# Mutating a minibinder against an Hpt domain-containing protein

The target is an Hpt domain-containing protein from Pseudodesulfovibrio.

Target sequence: MTRDLFDDKQFLASIAYDDELAVELIDAFLEDAPRRVRDLDAALEAGRAETAAKLSHSLKGMCGVVRSDSLSRLALEMEYAGREGRLDALREKFVRFTDALDQVAGLMTAFKREH

Starting binder: MSLVEKRLADRIQERSIELLKEKFGEEVAEEAEEQVKKFFAENKEDFLAEKLESKEPVSVITIPVDSLSPGQSVSINFINNQGNPVEVIVRKPQ

Predicted complex (target, then binder):
């Protein structure tokens, strides 16, 4: 549920409860993810399946660091869809990815206020 | 490599030097610093974040530092971006 979107306990545990690092990683994620989403949207508009797969792979890595299972799974599905040239399937998953990202960003902003 | 992955790698590098200083003193840490930084500069894509495709249950990354004595080592543990445990060991090469 919400933990699948952003599991703050798992995230902190993964970096040995370093609160300062946690905030820095979240700041980096909130800065970098929207740029990659815009690039991915442009790749889909251009019909560039391999480029979309590479961007999806990058998003998967980023989502893994901040411990978002929901985003990581969607990014992996998007990566596979792109490698198979299934752009319609990728676009459908991308819409779900951006919706989940908005929710994750809200959870991360709340996390920063408490740490 | 994303900003997120770079920051994580930088912290592991910083921790490596901090642990050497805590355990073996400032001179040992200072002598090791160049080799530790070189390792991260040369291997960041091959070992830290890129192990996403590995199926190994635990990954061990050894950072060789010639200035250490055979009994001097430190270990750092974290969970990588694929949820896999990683152990980073700083020690003298064999």
């Amino acid at each position: 549920m919400t933990r699948d979107l952003f599991d703050d306990k798992q995230f902190l545990a993964s970096i040995a409860y370093d609160d300062e690092l946690a905030v820095e990683l979240i700041d980096a994620f909130l800065e970098d993810a929207p740029r990659r989403v815009r690039d991915l949207d442009a790749a889909l508009e251009a019909g560039r399946a391999e480029t979309a797969a590479k961007l999806s792979h990058s998003l998967k890595g980023m989502c893994g660091v901040v411990r978002s299972d929901s985003l990581s799974r969607l990014a992996l599905e998007m990566e596979y869809a792109g490698r198979e040239g299934r752009l319609d399937a990728l676009r459908e998953k991308f819409v779900r990815f951006t919706d989940a990202l908005d929710q994750v960003a809200g959870l991360m902003t709340a996390f920063k206020r408490e740490h | 490599m994303s900003l997120v992955e770079k920051r994580l790698a930088d912290r592991i590098q910083e921790r490596s030097i901090e642990l050497l200083k805590e355990k073996f003193g400032e001179e040992v840490a200072e002598e090791a610093e160049e080799q530790v930084k070189k390792f991260f500069a040369e291997n960041k894509e091959d070992f830290l974040a890129e192990k996403l495709e590995s199926k190994e249950p635990v990954s061990v990354i050894t950072i060789p530092v010639d200035s250490l004595s055979p009994g001097q080592s430190v270990s750092i543990n974290f969970i990588n971006n694929q949820g896999n445990p990683v152990e980073v060991i700083v020690r003298k090469p064999q």

All structures and binding changes described here are computational predictions, not experimental observations.

## Trial 1: M1E+R7E+L8F

The M1E+R7E+L8F variant is dropped, with weaker predicted binding than the starting design, our first reference. Binder Arg7 had formed a salt bridge with target Glu24 and rested against Leu21 and Leu25, while binder Met1 and Leu8 only grazed the target. Glutamate at position 7 could repel Glu24, but no reliable pose emerges to check this.

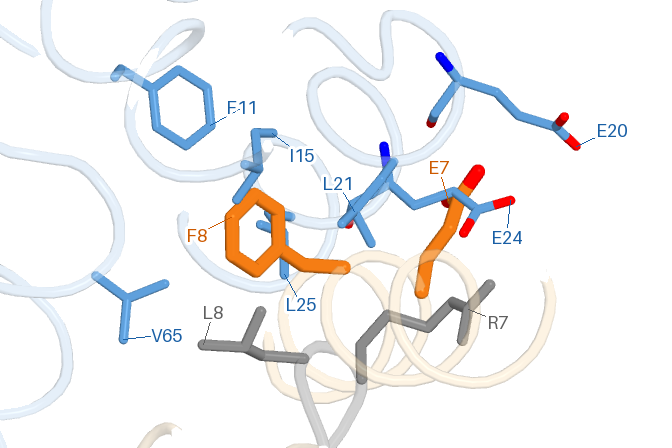
L8F and R7E laid onto the earlier pose near target Leu21, Glu24 and Leu25, with old side chains gray, new ones orange and target residues blue. These views use one predicted model apiece and draw its polar contacts as dashes; the description keeps to bonds found in a majority of the models.

## Trial 2: L8F+N80D+G83L

Checked in silico, L8F+N80D+G83L looks like a downgrade. Binder Leu8 had brushed target Ile15, Leu21, Leu25 and Val65, and binder Asn80 and Gly83 had brushed target Arg67. The variant cannot be placed with confidence, and such light contacts do not explain why.

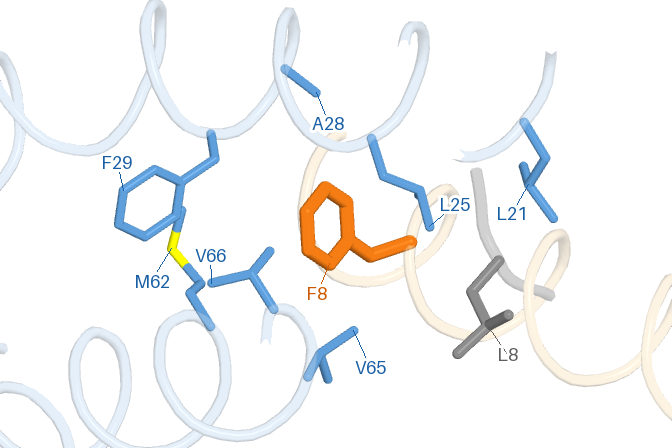
L8F with target Leu21, Leu25, Phe29 and Val65.

## Trial 3: V4Q+R7Q+L8F

With V4Q+R7Q+L8F, the binder likely ranks below the reference, and its pose is uncertain. Binder Val4 had sat against target Ala28, Phe29 and Val65, a nonpolar patch that probably suits glutamine poorly. Binder Gln7 also lacks the charge to pair with target Glu24. Phe8 is common to all three setbacks so far, but is never tested alone.

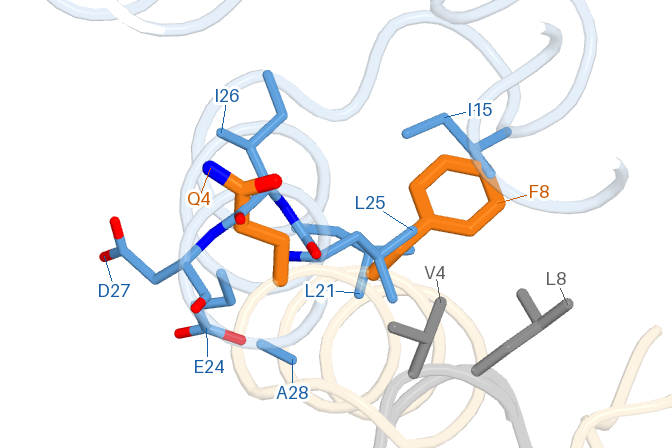
V4Q and L8F laid onto the earlier pose near target Leu21, Leu25 and Ala28.

## Trial 4: S2N+V4I+E5D

In silico, S2N+V4I+E5D should raise affinity greatly, and it becomes the reference. Binder Ile4 keeps valine's contacts and also reaches target Met62, while binder Leu3 gains target Ala28. Binder Asn2 touches Met62 more lightly than serine did, Asp5 has no lasting contact, and Asn81 loosens from target Gly61. Isoleucine's extra carbon plausibly fills the nonpolar patch better, though the three mutations share the credit.

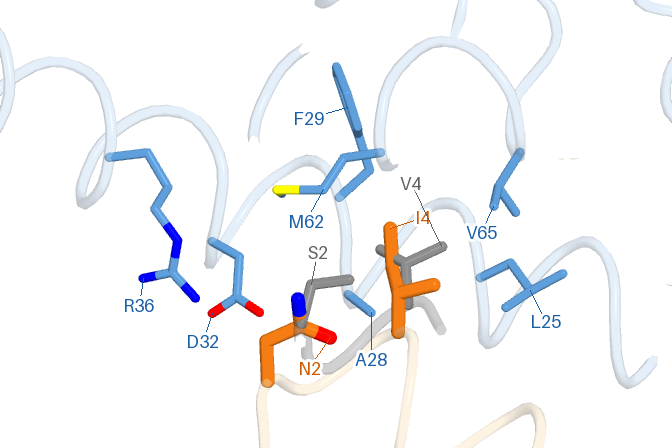
V4I and S2N with target Ala28, Phe29, Met62 and Val65.

## Trial 5: R11Y+K37R+E50K

The R11Y+K37R+E50K variant is set aside, with far weaker predicted binding and no dependable pose. Binder Arg11 had made a salt bridge with target Asp18 and leaned on Leu21, whereas binder Lys37 and Glu50 had no regular target partner. Tyrosine gives up that charge pair, but this trial cannot assign the loss to any one mutation.

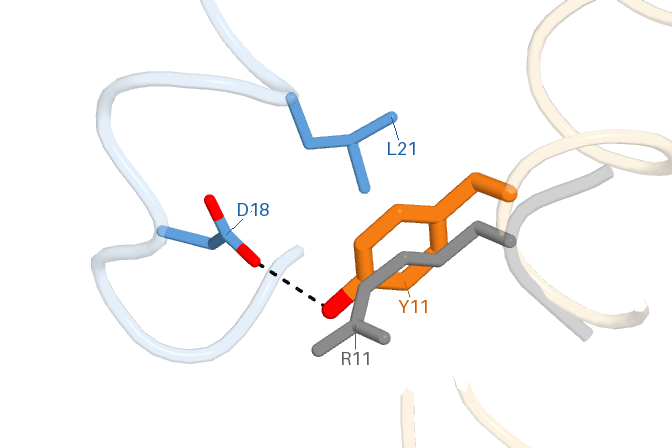
R11Y with target Asp18 and Leu21.

## Trial 6: R11Y+N81L+G83N

Computationally, R11Y+N81L+G83N looks like a large downgrade. Binder Tyr11 hydrogen-bonds to target Asp18 and still meets Leu21. Binder Leu81 settles against target Gly64 and Val65, and binder Asn83 hydrogen-bonds to target Gln10 and Arg67, where glycine had bonded to Arg67 through its backbone. These reasonable-looking contacts do not account for the result.

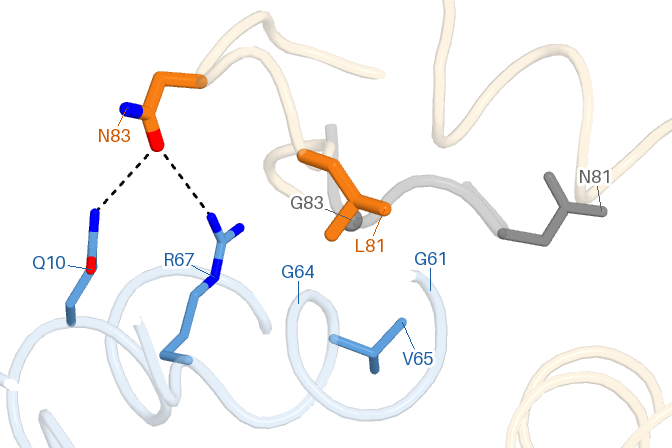
N81L and G83N near target Gln10, Gly64, Val65 and Arg67, with the old binder laid onto the new pose.

## Trial 7: R11K+I79F+Q82R

With R11K+I79F+Q82R, predicted binding falls below the reference. Binder Lys11 preserves the salt bridge to target Asp18. Binder Phe79 makes backbone hydrogen bonds with target Ser14 and Arg67 but loses isoleucine's contact with Ile15. Binder Arg82 gives up glutamine's glancing contacts, and Arg7 slips off target Glu24. These small losses may add up.

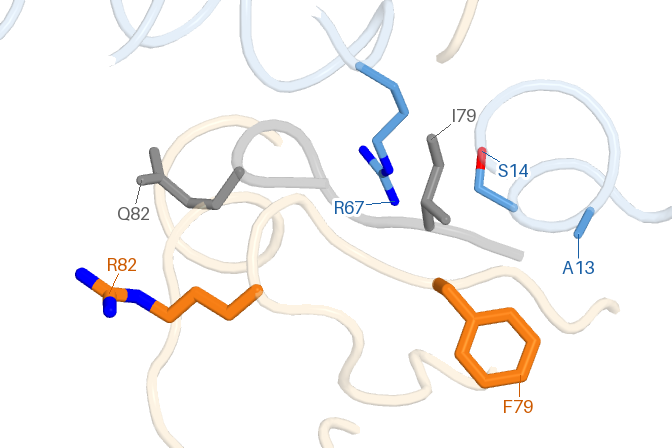
I79F and Q82R near target Ala13, Ser14 and Arg67, with the old binder laid onto the new pose.

## Trial 8: N2K+R7A+F78D

In silico, N2K+R7A+F78D should lower affinity sharply, and the pose is unresolved. Binder Arg7 had lain against target Glu24, and binder Phe78 against target Leu21. Alanine is probably too short to replace the first contact, and aspartate too polar for the second. Binder Asn2 had been only loosely engaged.

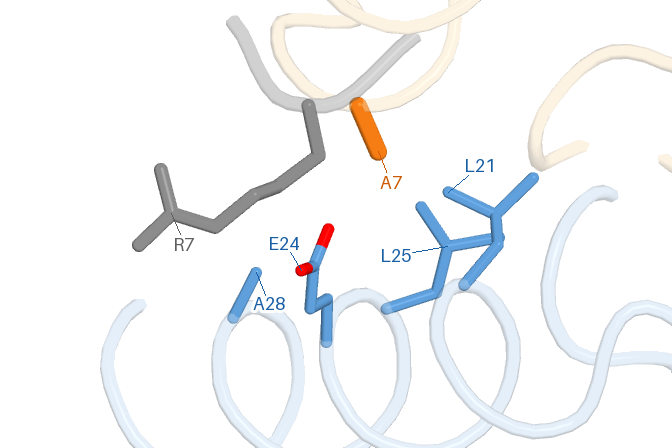
R7A laid onto the earlier pose near target Leu21, Glu24 and Leu25.

## Trial 9: N2H+I4L+E53Q

The N2H+I4L+E53Q variant is dropped, as it is predicted to bind far worse and in a different pose. Binder Leu4 merely skims target Leu25, leaving the patch isoleucine covered, and binder His2 only grazes target Arg36. Binder Gln53 loses glutamate's salt bridge with target Lys60. Leucine and isoleucine are the same size, so side-chain shape may matter here, as may the lost charge.

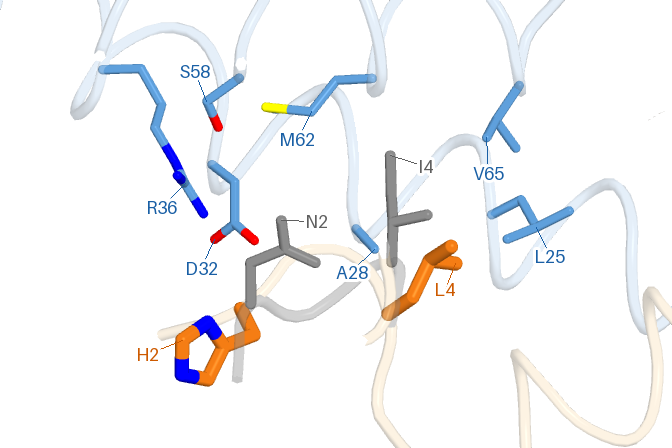
I4L and N2H with target Leu25, Ala28, Arg36 and Met62.

## Trial 10: I4V+E53D+N81L

Modelled, I4V+E53D+N81L looks like a downgrade. Binder Val4 touches the same target residues as isoleucine, though with less bulk, and binder Leu81 again meets target Gly64 and Val65. Binder Asp53 keeps the negative charge but loses the salt bridge to target Lys60, perhaps because it is too short.

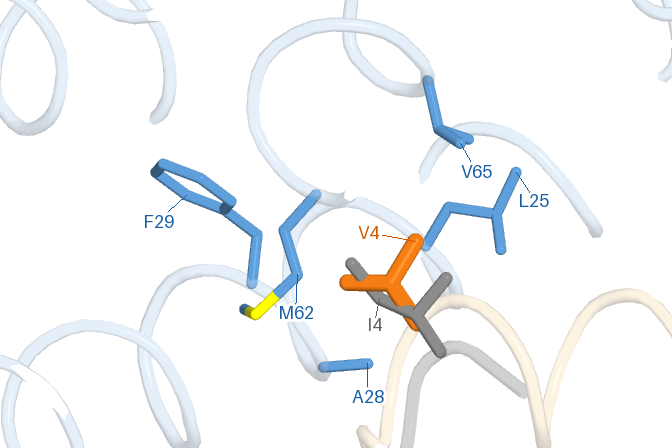
I4V with target Ala28, Phe29, Met62 and Val65.

## Trial 11: L3I+I4V+E87K

With L3I+I4V+E87K, the binder likely ranks far below the reference, with no trustworthy pose. Binder Leu3 had nestled against target Ala28, Glu31 and Asp32, with a backbone hydrogen bond to Asp32. Isoleucine branches closer to the backbone and may fit there poorly. Valine also trims the neighbouring side chain, while binder Glu87 had no stable target contact to lose.

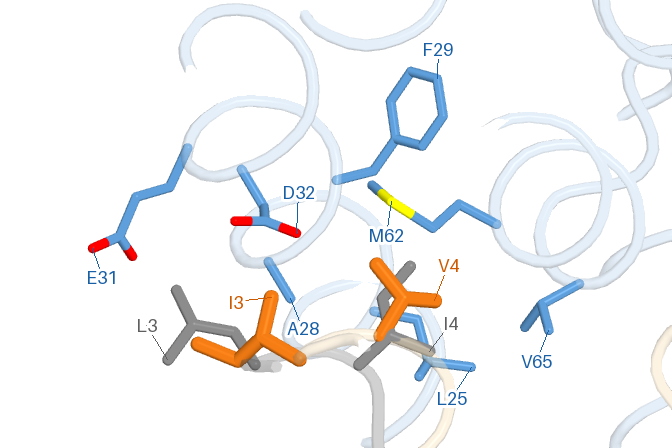
I4V and L3I with target Ala28, Phe29, Glu31 and Asp32.

## Trial 12: N2E+I4S+E53A

In silico, N2E+I4S+E53A should weaken binding greatly. No convincing pose forms, so the explanation rests on the old contacts. Binder Ser4 offers the target's nonpolar patch little surface, Ala53 cannot pair with target Lys60, and binder Glu2 may bring negative charge near target Asp32.

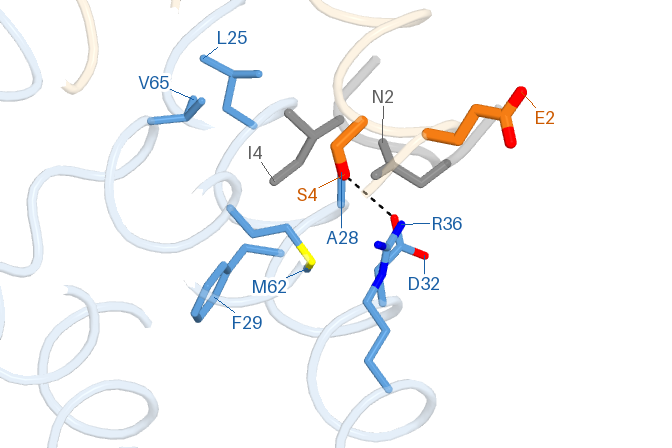
I4S and N2E with target Phe29, Asp32, Met62 and Val65.

## Trial 13: L3V+N81F+G83A

The L3V+N81F+G83A variant is discarded, with far weaker predicted binding. The pose shifts, and none of the new side chains stays on the target. Binder Ile4 also leaves target Ala28 and Phe29, and binder Ile79 stops resting on target Ser14. As with Ile3, early branching at position 3 may be unfavorable, but the other mutations could equally cause the shift.

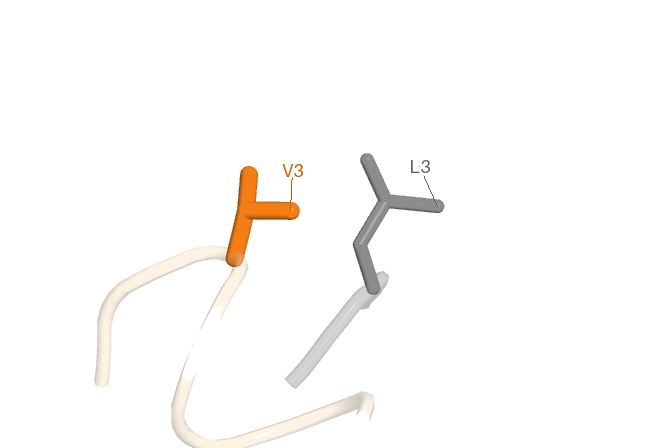
L3V with the old binder laid onto the new pose and no target residue close enough to draw.

## Trial 14: R11Y+S69A+I89V

Checked in silico, R11Y+S69A+I89V looks like an upgrade, and it becomes the reference. Binder Tyr11 trades the salt bridge for a hydrogen bond to target Asp18 and keeps the contact with Leu21, a sensible pairing for a hydroxyl on a nonpolar ring. Binder positions 69 and 89 have no persistent target contact before or after, though they could act through the fold. The losses in trials 5 and 6 therefore probably involve the mutations accompanying R11Y.

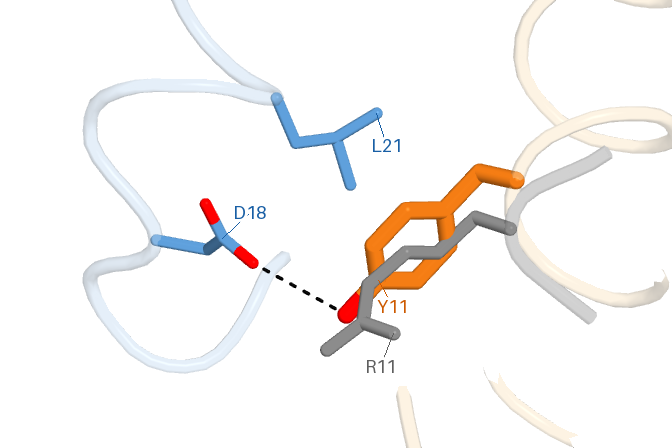
R11Y with target Asp18 and Leu21.

## Trial 15: S59T+T62V+G83N

With S59T+T62V+G83N, the binder is expected to rank below the reference. Binder Asn83 gains a hydrogen bond to target Arg67, while Thr59 and Val62 remain off the interface. Elsewhere, binder Leu52 loses target Val65, Glu53 loses its salt bridge to Lys60, and Asn81 loses its hydrogen bond to the Val65 backbone. These losses seem to outweigh the new bond.

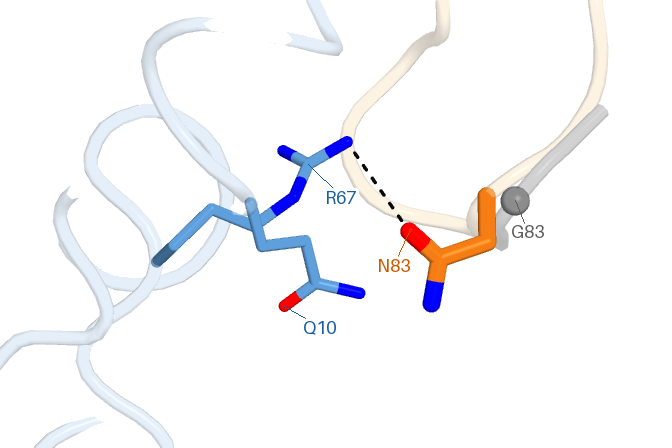
G83N with target Gln10 and Arg67.

## Trial 16: K37R+E50K+S59T

In silico, K37R+E50K+S59T should lower affinity substantially. None of these binder positions holds the target before or after, yet binder Arg7 loses target Glu24 and Leu25, and binder Leu52 loses Val65. The effect is presumably indirect. K37R and E50K also appeared together in trial 5, which makes the pair suspect.

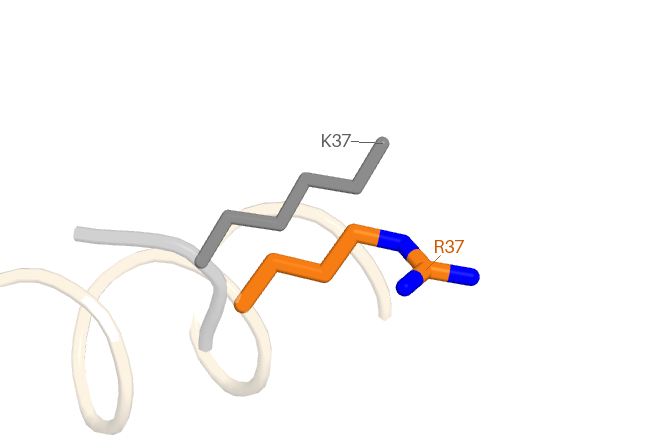
K37R with no target residue close enough to draw.

## Trial 17: S59T+N81L+G83N

The S59T+N81L+G83N variant is dropped, with far weaker predicted binding. In this reference, binder Asn81 hydrogen-bonds to target Arg67 and the backbones of Gly61 and Val65. Leucine's side chain cannot do this and retains only a contact with Gly64. Binder Thr59 and Asn83 are unengaged, and Leu52 loses target Val65. New contacts from binder Leu8 to target Leu25 and binder Phe78 to target Ile15 apparently do not compensate.

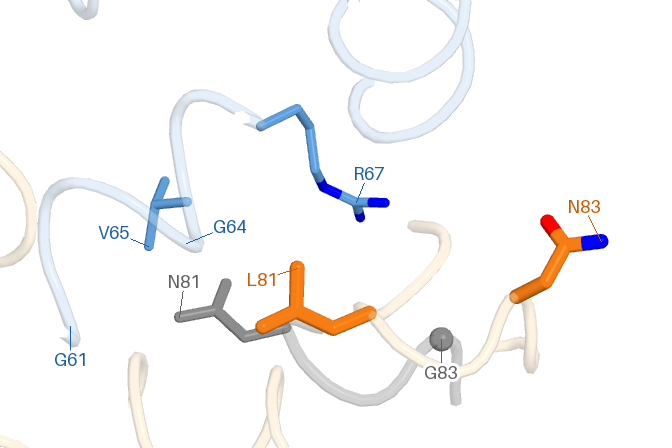
N81L and G83N with target Gly61, Gly64, Val65 and Arg67.

## The final design

The best design comes from trial 14 and carries S2N+V4I+E5D+R11Y+S69A+I89V. It is predicted to bind far better than the start, with a confidently modelled interface.

Final binder: MNLIDKRLADYIQERSIELLKEKFGEEVAEEAEEQVKKFFAENKEDFLAEKLESKEPVSVITIPVDSLAPGQSVSINFINNQGNPVEVVVRKPQ

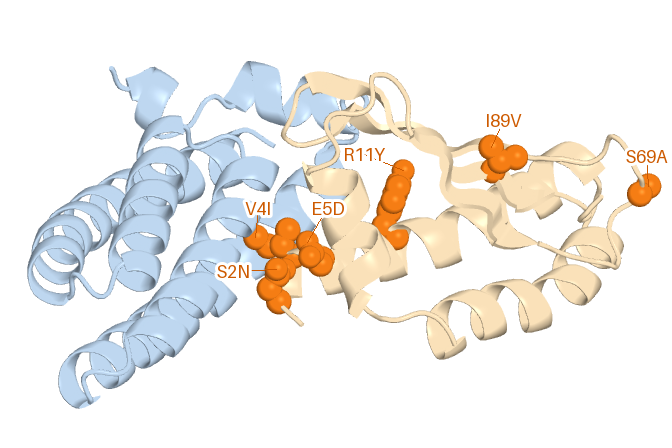
The final complex, with the target pale blue, the binder pale orange and side chains that differ from the start as orange spheres.

## What this target wants from a binder

The predictions favor a nonpolar anchor at the start of the binder's first helix: Ile4 against target Ala28, Phe29, Met62 and Val65, and Leu3 against Ala28, Glu31 and Asp32. Further along, they favor the long Arg7 across target Glu24 and Leu25, and Tyr11 to hydrogen-bond with Asp18 while covering Leu21.

Elsewhere, they favor binder Leu52 against target Val65 and Glu53, acidic and long enough to reach Lys60. Binder Ile79 makes backbone hydrogen bonds with target Ser14 and Arg67, and Asn80 with Arg67. Position 81 appears to suit a small polar side chain, with asparagine bonding to target Arg67 and the Gly61 and Val65 backbones.

The predictions disfavor variants that replace binder Leu3, Ile4, Arg7, Glu53 or Gly83, add phenylalanine at 8, put a nonpolar residue at 81, or carry S59T or K37R+E50K. Every trial combines mutations, so each of these preferences is an inference from grouped changes.